The target is a TIR domain-containing protein from a Betaproteobacteria bacterium.

Target sequence: MPRFYIGHSEGDKEIWKASNVAAEANFLITVELSFAGQDPKPAERYKAALLALGKDATKRRPLSKYCWIFSLDSKLIEVFQTLVDHLGVEHHSYTAVDLKSGEGLSYDAEKRLVCEFYSKNWMA

Starting binder: PPEPLPEARGRGIRGYLYPDGRVRLFKRKDDRDVEVDLEDLDPNSEDYRRFKYIYRILLIFYPKFQ

Structure prediction before any mutation:
């Protein structure tokens, strides 16, 4: 008899069950870093972006190396502005999702394309 | 040769940013692009708010292409 589990994160299952009464995550951030080009330190840009979004470590948590959740007082466009400011437009792709509204903004560096989407309507 | 500039898309809107800072916005309807001028929209309308938002997103990128 096969068993299937739906919809749980690999890395932090027990942490997700632990109550953090002081913080509720409201943003999901994903990044696809490119290591092409002359800058040898794309990871430092990424770290700087994460710190700029939330200097308070209790307000950010990794789901994976390039996928983080945050508890922020910012609007989606401000979060996205921070990603653009630190990651730039030449090489790296990234996405921010407001988990409360379901609205997201993504940038695809290869296509030079930014998309706005809603989780309820992105399939319409 | 001119560098590619970002296109923005969201819920039936396409926007284009040009090197001089000009933005052109288009409504996708029935597989057609119809240009929309923000000045022609009622500033209190839902359409104005959505087109203005795409405009603001594109302007995030303007300094990065100077």
């Amino acid at each position: 008899m096969p068993r299937f589990y739906i919809g749980h994160s690999e890395g932090d299952k027990e942490i997700w069950k632990a109550s953090n009464v002081a913080a509720e995550a409201n943003f999901l951030i994903t990044v696809e870093l490119s290591f092409a080009g002359q800058d040898p330190k794309p990871a430092e840009r990424y770290k700087a972006a994460l710190l700029a979004l939330g200097k308070d470590a209790t307000k950010r948590r990794p789901l994976s190396k390039y996928c983080w959740i945050f508890s922020l007082d910012s609007k989606l466009i401000e979060v996205f502005q921070t990603l653009v400011d630190h990651l730039g437009v030449e090489h790296h792709s990234y996405t921010a999702v407001d988990l409360k509204s379901g609205e997201g903004l993504s940038y695809d560096a290869e296509k030079r394309l930014v998309c706005e989407f809603y989780s309820k309507n992105w399939m319409a | 040769p001119p560098e590619p500039l970002p296109e923005a898309r969201g819920r039936g809107i396409r926007g284009y940013l040009y090197p001089d800072g000009r933005v052109r916005l288009f409504k996708r309807k029935d597989d057609r692009d119809v240009e929309v001028d923000l000045e022609d929209l009622d500033p209190n309308s839902e359409d104005y708010r959505r087109f203005k938002y795409i405009y603001r997103i594109l302007l995030i990128f303007y300094p990065k292409f100077q």

Every structure and outcome here comes from a computational prediction, with nothing measured at the bench.

## Mutant 1: three methionines

The binder edits are Leu5Met, Ile57Met and Lys64Met. Leu5 grazes target Arg112, Ile57 meets target Leu105 and Val114, and Lys64 lies over target Val84 and Val89 while hydrogen-bonding to the Asp85 backbone.

The mutant is predicted to bind more weakly than the start, which remains the incumbent. The methionines keep the nonpolar contacts, but Met64 cannot make lysine's hydrogen bond, a plausible cost.

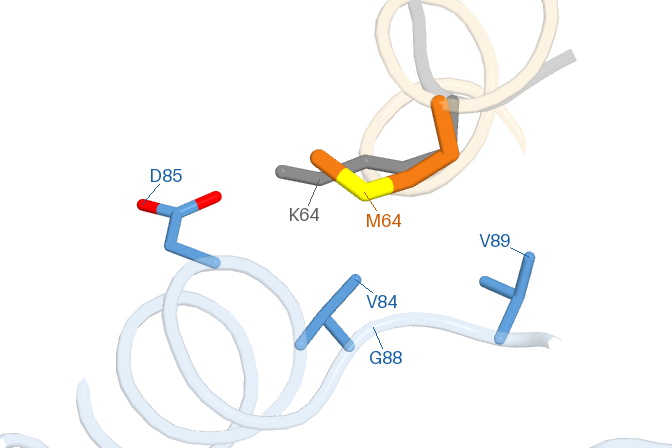
Lys64Met near target Val84, Asp85 and Val89, with the old side chain gray, the new one orange and target residues blue. The close-ups each come from a single predicted structure, whose polar contacts are dashed; the text goes by what most predictions agree on, which may be fewer bonds.

## Mutant 2: Pro6Leu, Arg9Gln, Tyr53Leu

Pro6 only brushes target Arg112. Arg9 touches target Leu113 and pairs backbones with Val114 and Glu116. Helical Tyr53 contacts target Ile77 and hydrogen-bonds to Glu103.

This is a better predicted binder and becomes the incumbent. Leu6 reaches target Tyr107, Arg112 and Val114, while Gln9 preserves the strand pairing. Leu53 keeps Ile77, and binder Arg49 now forms a salt bridge with target Glu103. Leucine's added nonpolar contact at 6 may help, though no edit is isolated.

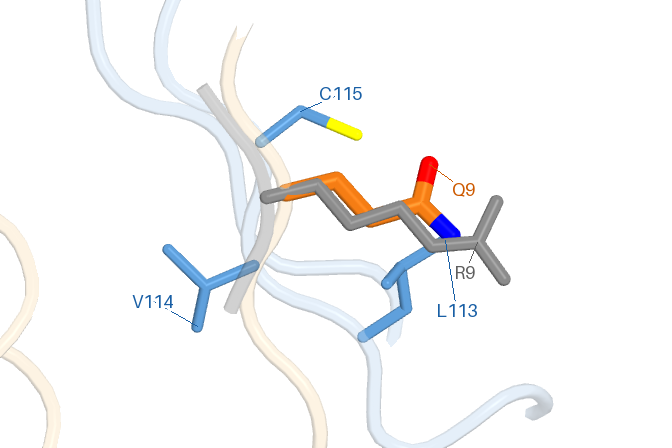
Arg9Gln beside target Leu113, Val114 and Cys115.

## Mutant 3: Glu7Asp, Arg49Gln, Arg56Met

Glu7 touches target Leu113 and pairs backbones with Arg112 and Val114. Arg49 bridges to target Glu103, and Arg56 rests against target Ile77.

Predicted binding is far weaker, with no reliable placement of the binder. Gln49 lacks the charge for a salt bridge, and aspartate is a poor strand former; either could matter.

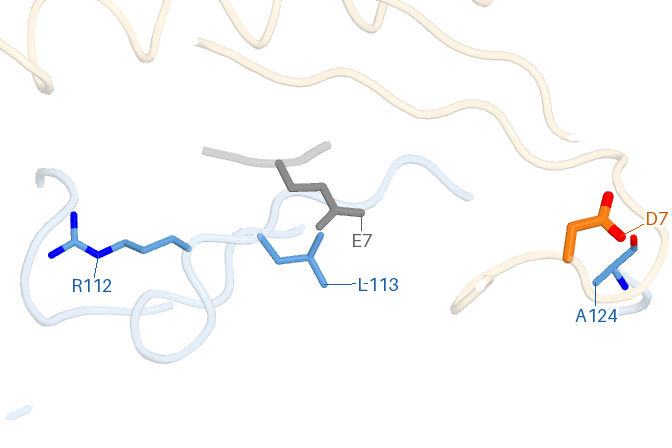
Glu7Asp, overlaid on the incumbent's pose, near target Arg112 and Leu113.

## Mutant 4: Ala8Ile, Gln9Trp, Arg11Phe

Ala8 skims target Leu113 and Val114, Gln9 holds the strand pairing, and loop residue Arg11 contacts target Tyr118 and Ala124.

The result is a poorer predicted binder. Ile8 meets target Val114, Trp9 adds Cys115, and Phe11 shifts to Glu116. However, binder Arg49 loses its salt bridge and Ile57 leaves target Val114, so bulk along the strand may unsettle the helix.

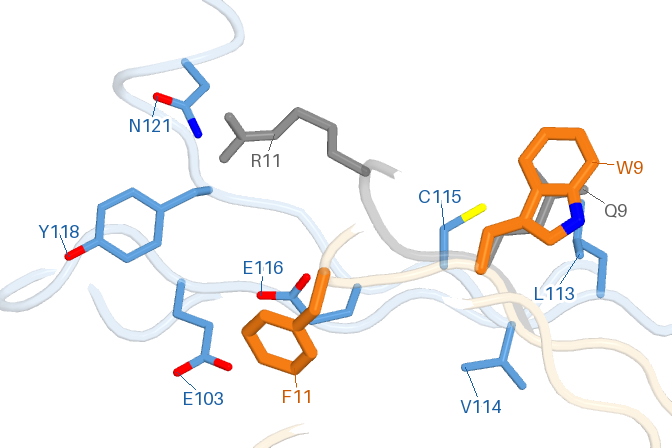
Gln9Trp and Arg11Phe beside target Leu113 through Glu116 and Tyr118.

## Mutant 5: Glu7Asp, Gln9Phe, Gly10Tyr

Glu7 and Gln9 pair with the target strand, while Gly10 hardly reaches target Glu116.

The mutant is predicted to bind much more weakly, and its position is uncertain. Asp7 is again a suspect, but so is crowding by the new rings.

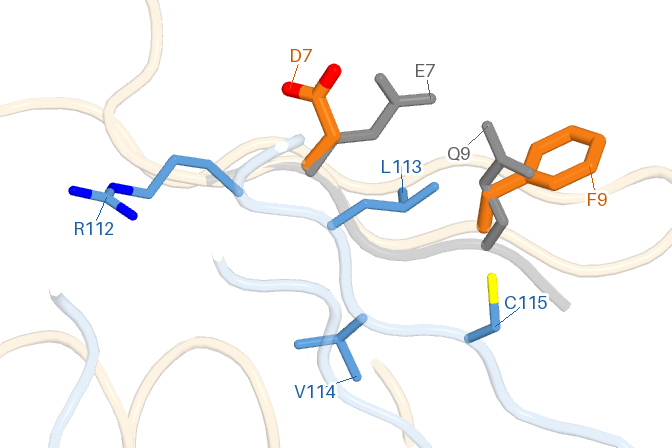
Gln9Phe and Glu7Asp along target Arg112 through Cys115.

## Mutant 6: Lys29Val, Arg56Glu, Leu59Lys

Of these binder residues, only Arg56 has a steady partner, target Ile77.

Predicted binding is essentially unchanged, and the incumbent stays. Glu56 still touches Ile77, suggesting that this contact depends on side-chain carbons rather than charge.

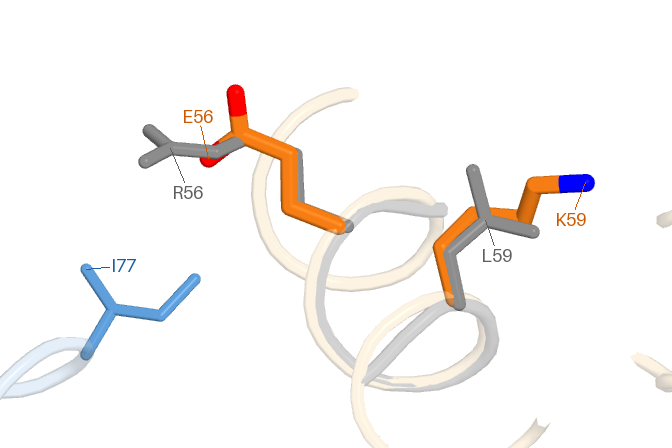
Arg56Glu and Leu59Lys with target Ile77.

## Mutant 7: Glu7Ile, Gln9Glu, Glu46Ile

Glu7 and Gln9 flank target Leu113 in the paired strand; Glu46 makes no lasting contact.

This is a far poorer predicted binder. Ile7 retains only its backbone bond to target Val114, and binder Leu6 loses its contacts. Glu9 adds target Cys115 and binder Arg11 gains Glu116 and Phe117, but these apparently cannot offset the strand's loosened front end.

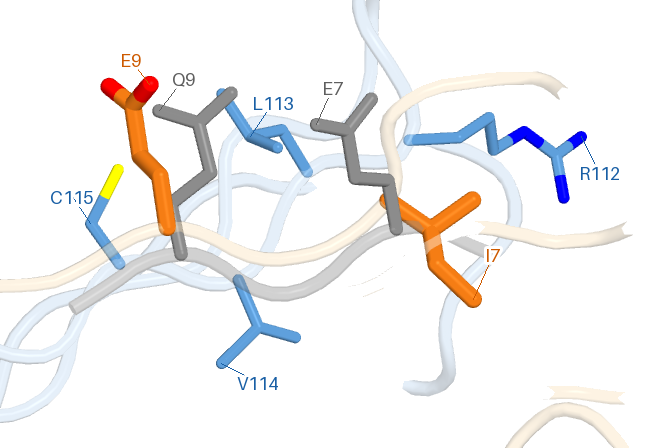
Gln9Glu and Glu7Ile opposite target Arg112 through Cys115.

## Mutant 8: Leu6Gly, Arg50Glu, Phe61Tyr

Leu6 covers target Tyr107, Arg112 and Val114, and Arg50 bridges to target Glu116. Phe61 sits among target Phe80, Val84, Val89, Tyr107 and Val114.

Far weaker binding is predicted, without a dependable pose. Gly6 removes a hydrophobic side chain, and Glu50 could repel target Glu116. Tyrosine's share cannot be separated here.

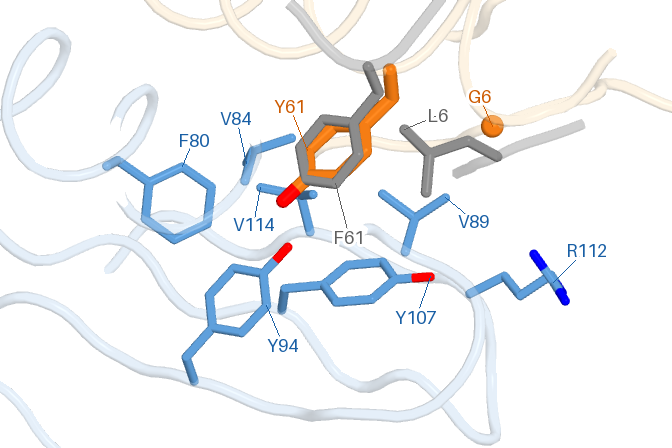
Phe61Tyr and Leu6Gly near target Phe80, Tyr94, Tyr107 and Arg112.

## Mutant 9: Leu6Glu, Phe61Leu

Binder Leu6 and Phe61 both contact target Tyr107 and Val114, with Phe61 filling the adjoining pocket.

The pair is predicted to bind much more weakly. Glu6 touches target Arg112 and hydrogen-bonds to the Leu113 and Val114 backbone, while Leu61 reaches only target Val84 and Val114. Polar bonds seem a poor trade for the lost hydrophobic coverage.

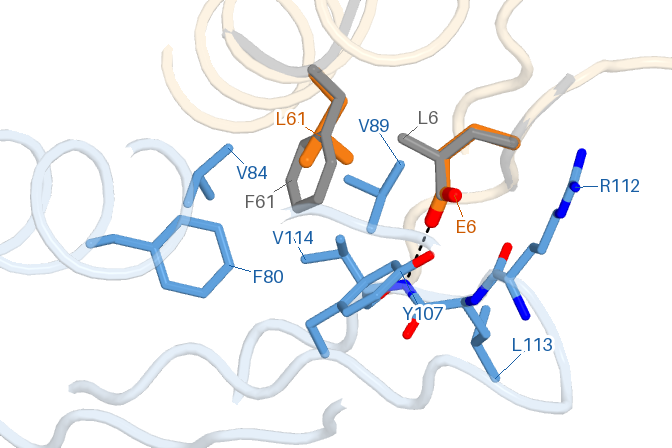
Phe61Leu and Leu6Glu among target Phe80, Val84, Tyr107 and Val114.

## Mutant 10: Glu7Ile, Phe61Tyr

Glu7 pairs with target Arg112 and Val114, and Phe61 occupies the pocket by target Phe80.

Predicted binding holds level, so neither edit is kept. Ile7 preserves the pairing this time, and Tyr61 keeps the pocket contacts while hydrogen-bonding to target Tyr94. Both look tolerable, which points toward their companion edits in mutants 7 and 8.

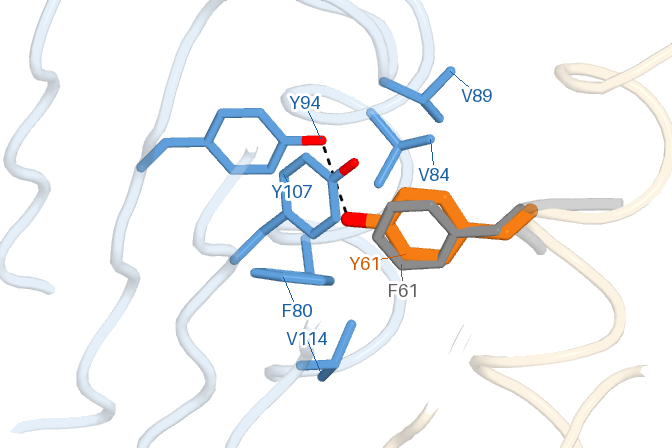
Phe61Tyr with target Phe80, Val89, Tyr94 and Tyr107.

## Mutant 11: Arg56Gln, Phe61Tyr

Arg56 leans on target Ile77, and Phe61 fills the hydrophobic pocket.

This mutant is predicted to bind more tightly and takes over as incumbent. Gln56 keeps target Ile77, and Tyr61 bonds to Tyr94. Binder Ala8 gains target Val114, Leu53 gains target Leu105, and Lys64 switches to a salt bridge with target Asp85. Most of this also occurs in mutant 10, so Gln56 may contribute, though its own contact does not explain how.

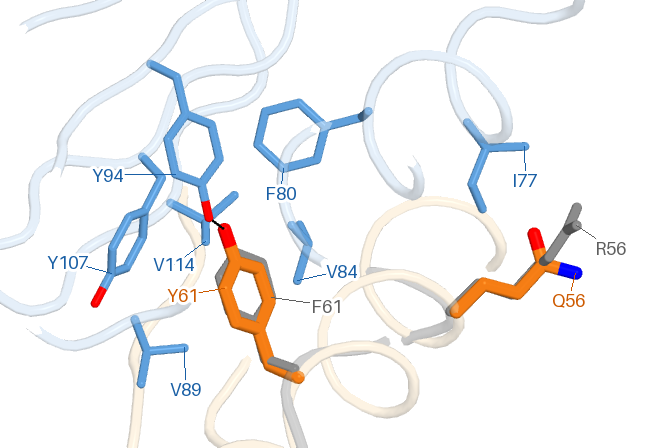
Phe61Tyr and Arg56Gln with target Ile77, Phe80 and Tyr94.

## Mutant 12: Arg50Lys, Tyr61Glu, Phe65Arg

Arg50 bridges to target Glu116, Tyr61 fills the pocket, and Phe65 covers target Val89.

A far poorer predicted binder results, with no trustworthy docking. Lys50 conserves charge, so the likelier problem is putting charged residues at 61 and 65 against nonpolar surface.

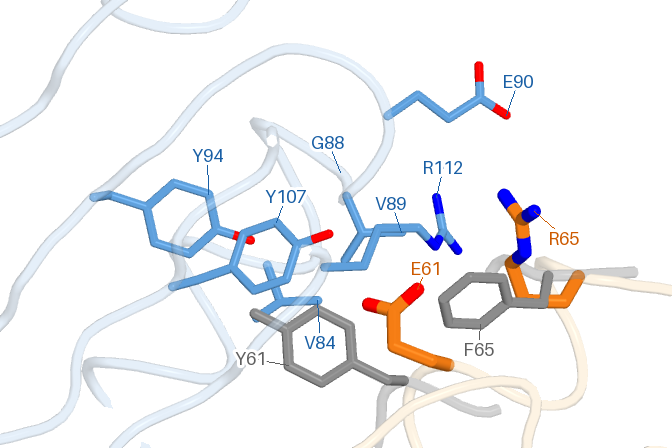
Tyr61Glu and Phe65Arg near target Val84, Val89 and Tyr107.

## Mutant 13: Glu7Asp, Glu46Tyr, Leu53Phe

Glu7 pairs with the target strand, Glu46 has no regular partner, and Leu53 contacts target Ile77 and Leu105.

The mutant is predicted to bind far more weakly, and no clear pose emerges. Position 53 holds a ring in the starting design, so suspicion falls more on Asp7, although it is never tested alone.

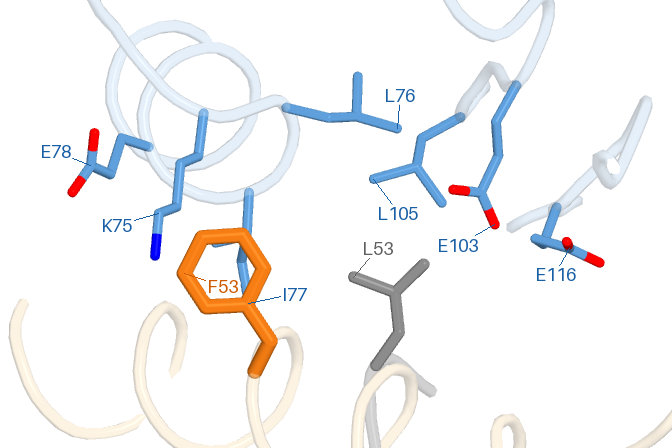
Leu53Phe, overlaid on the incumbent's pose, near target Leu76, Ile77 and Leu105.

## Mutant 14: Leu5Ile, Arg11Lys, Tyr61Phe

Leu5 grazes target Arg112, Arg11 skims target Glu116 and Trp122, and Tyr61 hydrogen-bonds to target Tyr94.

Predicted binding is about the same, leaving the incumbent in place. Ile5 and Lys11 stay peripheral. Phe61 fills the pocket without the hydrogen bond, suggesting that the ring matters more than the hydroxyl.

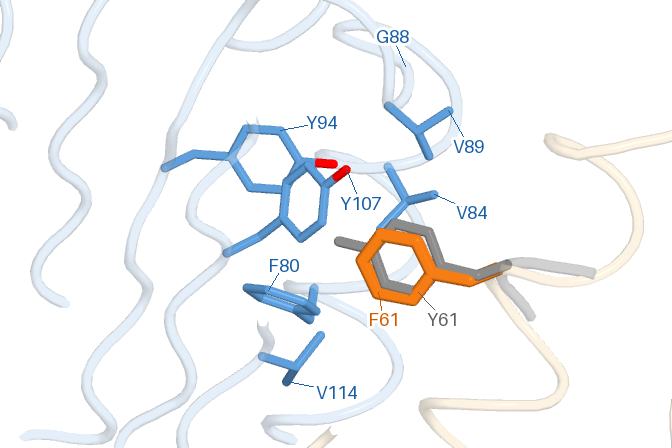
Tyr61Phe among target Phe80, Val89, Tyr94 and Tyr107.

## Mutant 15: Leu6Val, Gly10Ala, Ile54Val

Leu6 spans target Tyr107, Arg112 and Val114; Gly10 and Ile54 lightly touch target Glu116.

Weaker binding is predicted. Val6 reaches only Arg112, Ala10 meets Glu116, and Val54 loses contact. Binder Arg49 and Arg50 also lose their salt bridges. Valine may simply be too short at 6.

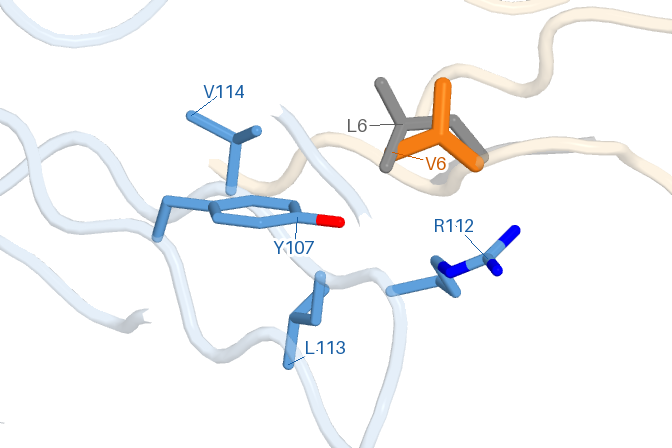
Leu6Val beside target Tyr107, Arg112 and Val114.

## Mutant 16: Ile57Ala, Ile60Leu, Tyr61Phe

Ile57 contacts target Ile77, Phe80, Leu105 and Val114. Ile60 meets target Ile77, Gln81 and Val84, and Tyr61 bonds to target Tyr94.

The mutant is predicted to bind more tightly and replaces the incumbent. Ala57 keeps Phe80 and Leu105, Leu60 adds Phe80, and Phe61 rests against Tyr94. Binder Leu6 loses target Tyr107, and Glu7 its bond to target Arg112. Since Tyr61Phe looks neutral in mutant 14, the smaller Ala57 and reshaped Leu60 may together seat the helix better.

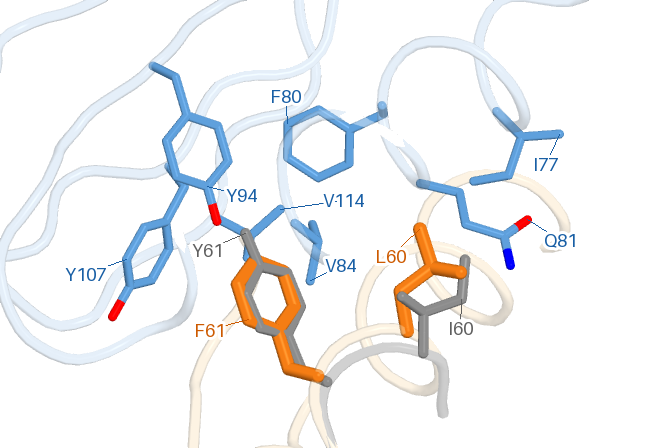
Tyr61Phe and Ile60Leu against target Ile77, Phe80, Val84 and Tyr94.

## What the predictions favor

Mutant 16 is the best overall, predicted to bind far more tightly than the start. It carries Pro6Leu, Arg9Gln, Tyr53Leu, Arg56Gln, Ile57Ala and Ile60Leu.

Final binder: PPEPLLEAQGRGIRGYLYPDGRVRLFKRKDDRDVEVDLEDLDPNSEDYRRFKLIYQALLLFYPKFQ

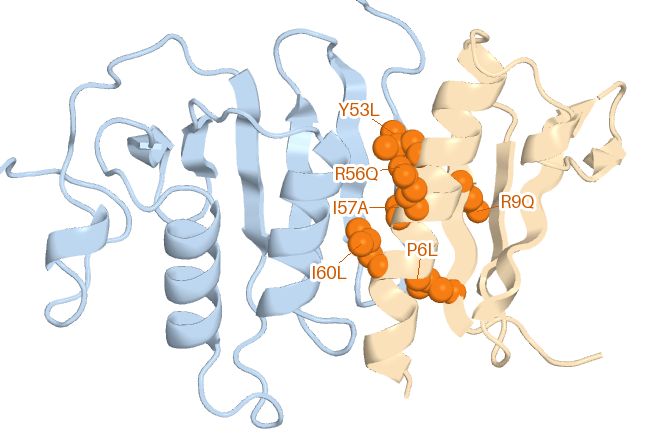
The final complex, with the target pale blue, the binder pale orange and side chains changed from the start as orange spheres.

The predictions favor a binder strand whose residues 7 and 9 pair backbones with target Val114 and Glu116, with Leu6 covering Arg112 and Val114. Beside it, the helix should present Phe or Tyr at 61 to the pocket around target Phe80, supported by Leu53, a small Ala57, Leu60 and Phe65. Polar residues suit the rim: Gln56 by target Ile77, Arg49 and Arg50 toward target Glu103 and Glu116, and Lys64 by target Asp85.

They disfavor shortening or charging position 6, aspartate at 7, bulky rings at 9 through 11, losing the ring at 61, and giving up the rim's positive charges. Each warning rests on combined edits, so individual blame remains an inference.